Student: The target is the YdfA protein from Enterobacterales: MDEKEVNFSLSYEQLTRIAEERIRECNLDKNGYLYGRELEKASALLLFWHRLAISGYTRVTGNERVEADLARLKALIVGKEV

The starting binder is an antibody Fv: VH: EVQLVQSGAEVKKPGESLKISCKGSGYTDPDYSVGWVRQMPGKGLEWMGIIPTLLDYTRYSPSFQGQVTISADKSITTAYLQWSSLKASDTAMYYCARASPVLPYRLGHWGQGTLVTVSS VL: DIVMTQTPLSSPVTLGQPASISCRSSQSLTDNDGDILLYWLQQRPGQPPRLLIYELSNRFSGVPDRFSGSGAGTDFTLKISRVEAEDVGVYYCMQGITGLITFGGGTKVEIK

How does it sit?

Tutor: Numbering each chain sequentially, heavy-chain L54 and L55 cover a hydrophobic patch of target L39, L46, L47, I77 and V78, while CDR-H3 lies against target G36, E40 and A44. The light chain meets target loop residues Y33 and L34 and forms salt bridges with target R37. All structures and binding effects here are computed, and only experiments could confirm them.

Student: Light-chain G99 grazes target G36. True or false: G99→I would boost affinity.

Tutor: False; predicted affinity goes down. The variant has no reliable pose, but I suspect a branched side chain cannot fit so near the helix.

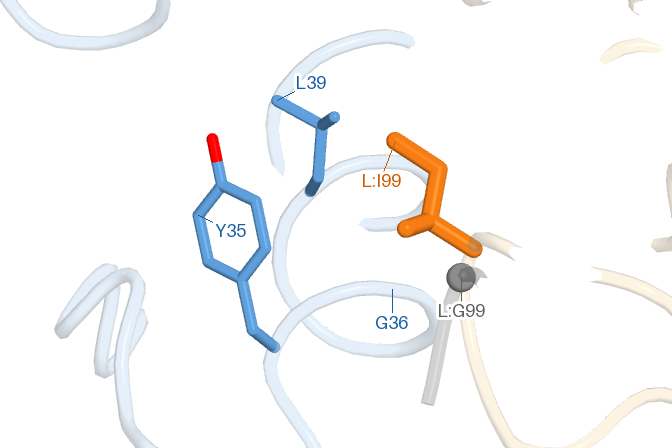
Light-chain G99→I near target Y35, G36 and L39, with the old residue gray, the new one orange and the target's residues blue. Throughout, dashed lines are the polar contacts of just the one model drawn; the text follows the consensus of the predictions, so the two can differ.

Student: Light-chain L37 rests against target R37. Would the L37→D variant bind less well than the reference, our best design so far?

Tutor: No, it is predicted to bind about as well. The aspartate forms a salt bridge with target R37 while light-chain D35 loses its own, probably an even trade.

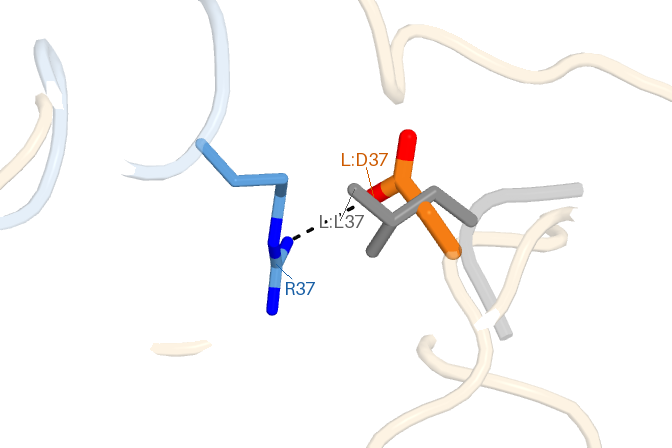
Light-chain L37→D beside target R37.

Student: Heavy-chain Y105 lies against target G36 and E40. Would ordering Y105→S give me a better binder?

Tutor: No, an equivalent one is expected. Serine hydrogen-bonds to target E40, which may offset losing the ring's packing.

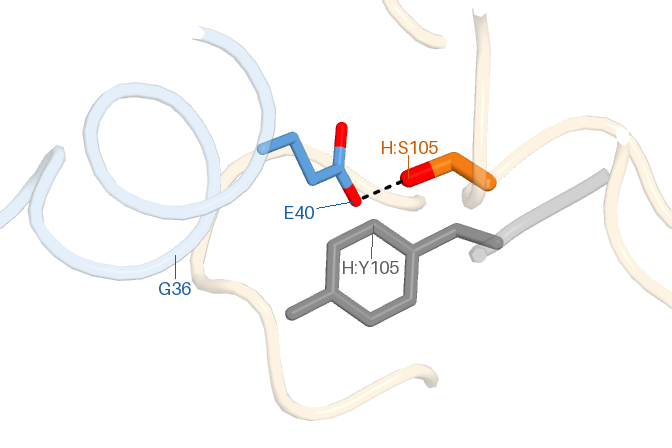
Heavy-chain Y105→S with target G36 and E40.

Student: Heavy-chain L55 nestles among target L39, I77 and V78, and light-chain E55 brushes target R37. How does heavy-chain L55→R/light-chain E55→M alter recognition?

Tutor: Modelled recognition worsens, and no convincing pose emerges. Putting a charge in a hydrophobic patch is a plausible cause, though either mutation could be responsible.

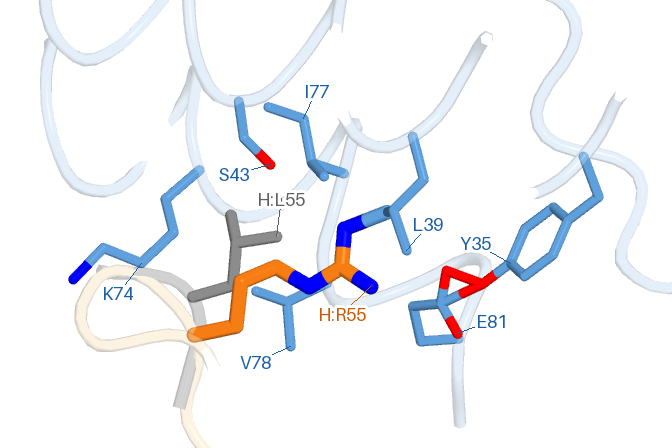
Heavy-chain L55→R among target L39, I77 and V78.

Student: If heavy-chain L55→D alone were adopted at that same patch, would it be worth keeping?

Tutor: No, predicted binding declines, again without a dependable pose. Burying a charge means stripping away its water, which could explain both results at this position.

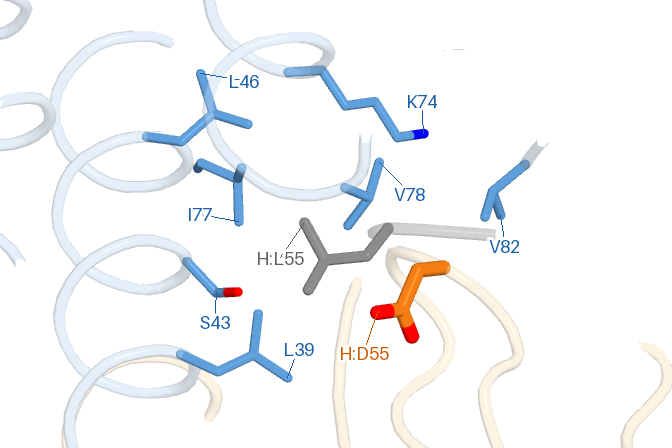
Heavy-chain L55→D among target L39, L46, I77 and V78.

Student: Heavy-chain Y57 leans on target V78. Suppose Y57→L were present. Would this become a poorer binder?

Tutor: No, it is predicted to be about as good. Leucine makes no lasting target contact, suggesting the ring contributes little in this design. The starting design remains the reference.

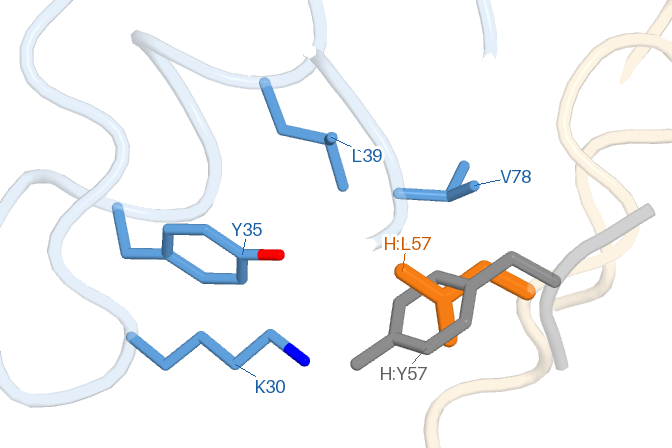
Heavy-chain Y57→L near target K30, Y35, L39 and V78.

Student: Heavy-chain P104 sits against target E40. True or false: P104→L would boost affinity.

Tutor: True, predicted affinity rises greatly, and this becomes the reference. Leucine packs against target L39 and E40, and its backbone hydrogen-bonds to E40. Proline lacks an amide hydrogen, so the gain plausibly combines a freed backbone donor with longer hydrophobic reach. Heavy-chain D31 also gains a salt bridge to target R51.

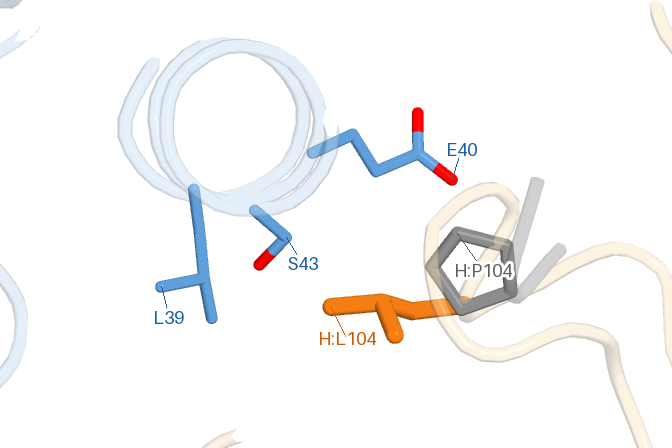
Heavy-chain P104→L with target L39, E40 and S43.

Student: In this reference, heavy-chain Y57 touches target V78 and hydrogen-bonds to target K30. Would the Y57→L variant bind less well here?

Tutor: Yes, less well by prediction, so tyrosine stays. Leucine still reaches target V78, but the K30 bond goes, as does heavy-chain R59's bond to the K30 backbone. The same mutation seemingly has more to disrupt in this background.

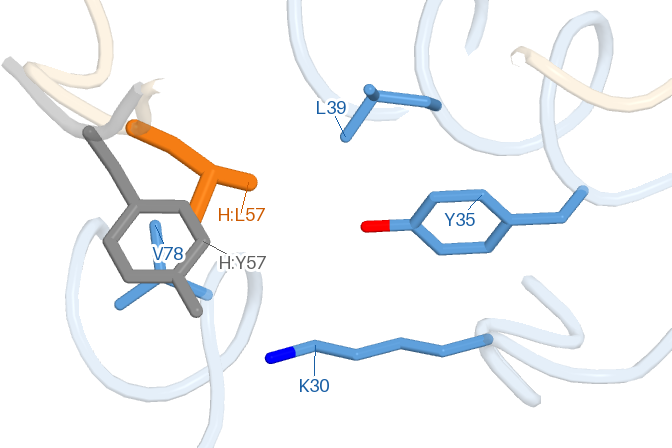
Heavy-chain Y57→L beside target K30 and V78.

Student: Back to heavy-chain L55, on target L39, I77 and V78. Would ordering L55→I give me a better binder?

Tutor: No, the computed result is equivalent, so leucine stays. Isoleucine keeps those contacts, suggesting hydrophobicity matters more than exact shape. Heavy-chain Y57 loses its hydrogen bond to target K30, so that bond alone probably doesn't explain the previous result.

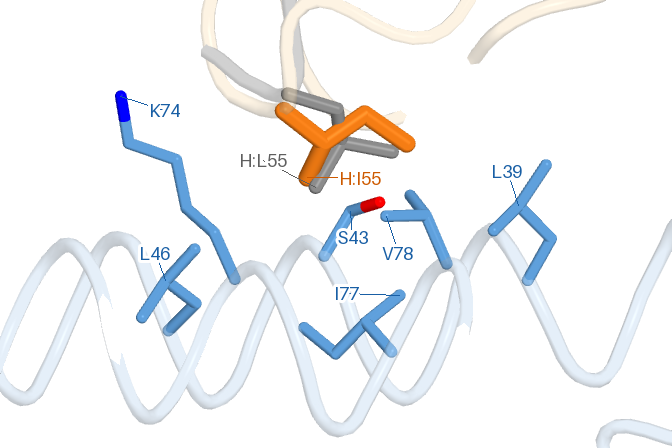
Heavy-chain L55→I among target L39, I77 and V78.

Student: Heavy-chain L103 only skims target E40, as light-chain G96 does target G36. How does heavy-chain L103→Q/light-chain G96→A alter recognition?

Tutor: Predicted recognition improves, and both mutations join the reference. Each new residue still hardly meets the target. Light-chain Q27 and T98 gain packing against target Y33, while light-chain S28 loses a hydrogen bond to it. The contacts give no clear explanation, and neither mutation can be credited alone.

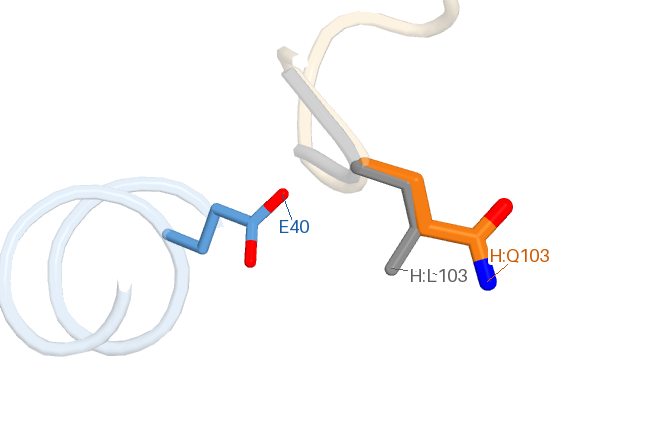
Heavy-chain L103→Q near target E40.

Student: Heavy-chain R59 hydrogen-bonds to the backbone of target K30 and lies on target Y35, while heavy-chain Y105 covers target G36 and E40. Suppose R59→N/Y105→R were present. Would the binder be poorer?

Tutor: Yes, far poorer in the prediction, with no trustworthy pose. Serine was tolerated at heavy-chain 105 earlier, so losing R59 or accommodating the new arginine may be the trouble, but this variant cannot separate them.

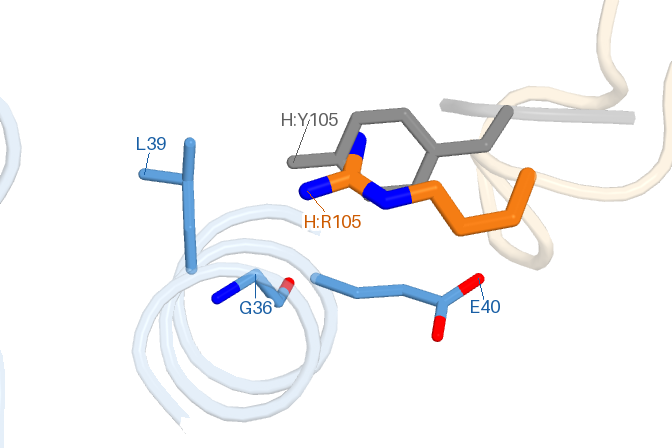
Heavy-chain Y105→R with target G36, L39 and E40.

Student: Heavy-chain P52 has no consistent target contact. If P52→F were adopted, would it be worth keeping?

Tutor: Yes, modelled binding improves, making this the reference. Phenylalanine reaches target L39, as heavy-chain Y57 now does, and heavy-chain D56 gains a salt bridge to target K74. The ring probably fills out the hydrophobic cluster, and removing proline may let the loop resettle.

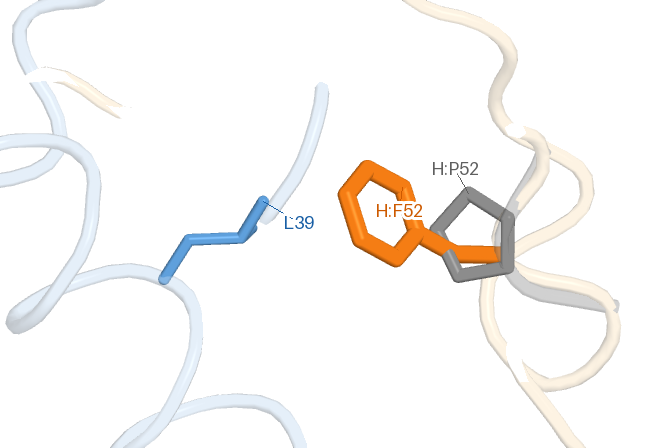
Heavy-chain P52→F beside target L39.

Student: Light-chain S28 hydrogen-bonds through its backbone to target Y33, and light-chain A96 grazes target G36. True or false: S28→D/A96→I would boost affinity.

Tutor: False; predicted affinity stays level, and the reference stands. Aspartate preserves the backbone bond, and isoleucine only brushes target G36 and E40, so neither side chain appears to add much.

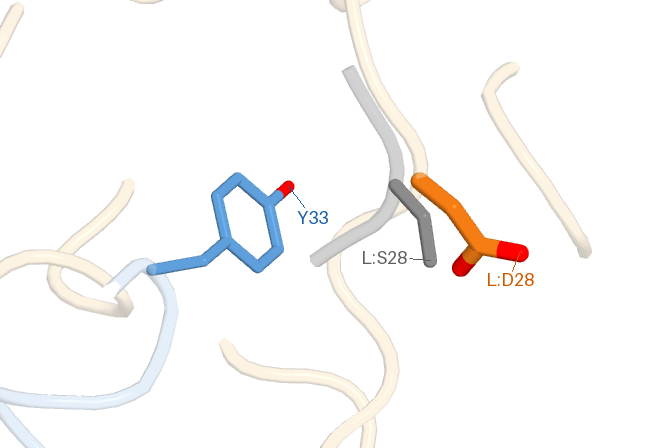
Light-chain S28→D beside target Y33.

Student: With light-chain S28 bonded to target Y33 and light-chain L37 against target R37, would the S28→R/L37→E variant bind less well?

Tutor: No, it is expected to bind about as well, and is not carried forward. The backbone bond survives again. Glutamate forms a salt bridge with target R37 but sits near target E40, so attraction and repulsion may cancel. Heavy-chain Y105 also loses contacts with target G36 and E40.

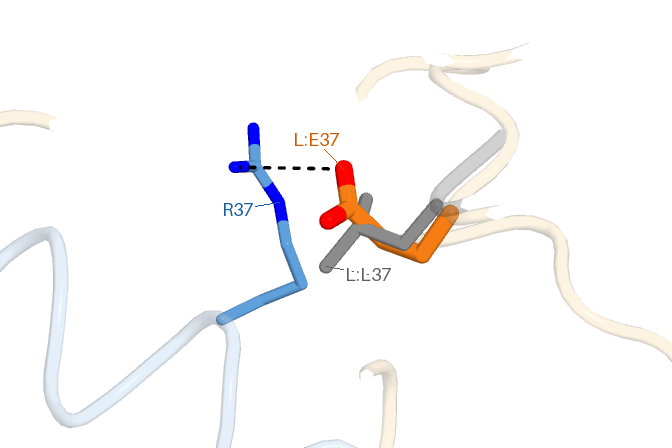
Light-chain L37→E beside target R37.

Student: Heavy-chain P101 touches target L47 and hydrogen-bonds through its backbone to target S43. Light-chain T98 touches target Y33 and shares a backbone hydrogen bond with target G36. Would ordering heavy-chain P101→L/light-chain T98→M give me a better binder?

Tutor: No, a worse one is predicted. The contacts with target S43 and Y33 persist, but those with L47 and G36 go, and heavy-chain L55 slips off target L39 and S43. The original residues may help hold their loops in shape, though the blame cannot be divided.

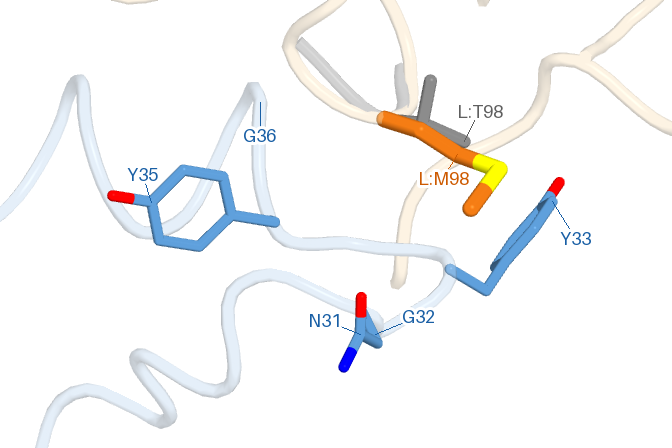
Light-chain T98→M near target Y33, Y35 and G36.

Student: Which design is best overall?

Tutor: The one carrying heavy-chain P52→F/L103→Q/P104→L and light-chain G96→A, predicted to bind far better than the start, with a confidently modelled interface: VH: EVQLVQSGAEVKKPGESLKISCKGSGYTDPDYSVGWVRQMPGKGLEWMGIIFTLLDYTRYSPSFQGQVTISADKSITTAYLQWSSLKASDTAMYYCARASPVQLYRLGHWGQGTLVTVSS VL: DIVMTQTPLSSPVTLGQPASISCRSSQSLTDNDGDILLYWLQQRPGQPPRLLIYELSNRFSGVPDRFSGSGAGTDFTLKISRVEAEDVGVYYCMQAITGLITFGGGTKVEIK

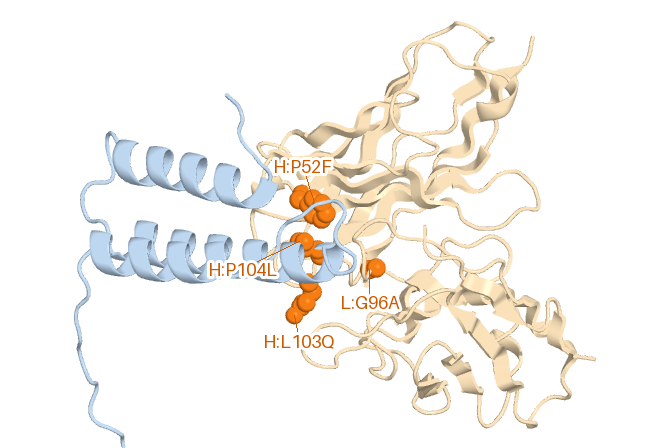
The whole final complex, with the target pale blue, the binder pale orange and side chains that differ from the start as orange spheres.

Student: So what does this target want from a binder?

Tutor: The predictions favor hydrophobic coverage of target L39 and its neighbours: phenylalanine at heavy-chain 52, leucine at 104, and leucine or isoleucine at 55. They also favor a backbone at heavy-chain 104 that can hydrogen-bond to target E40, and keeping heavy-chain Y57 and R59 near target K30. Heavy-chain Q103 and light-chain A96 are supported only as a pair.

Around that core, the modelled light chain packs against target Y33 and offers acidic residues to target R37 and K41, though another acid at light-chain 37 brings no evident gain. Light-chain 28 accepts either charge. The predictions argue against charge at heavy-chain 55, bulk at light-chain 99, and the pairs heavy-chain R59→N/Y105→R and heavy-chain P101→L/light-chain T98→M.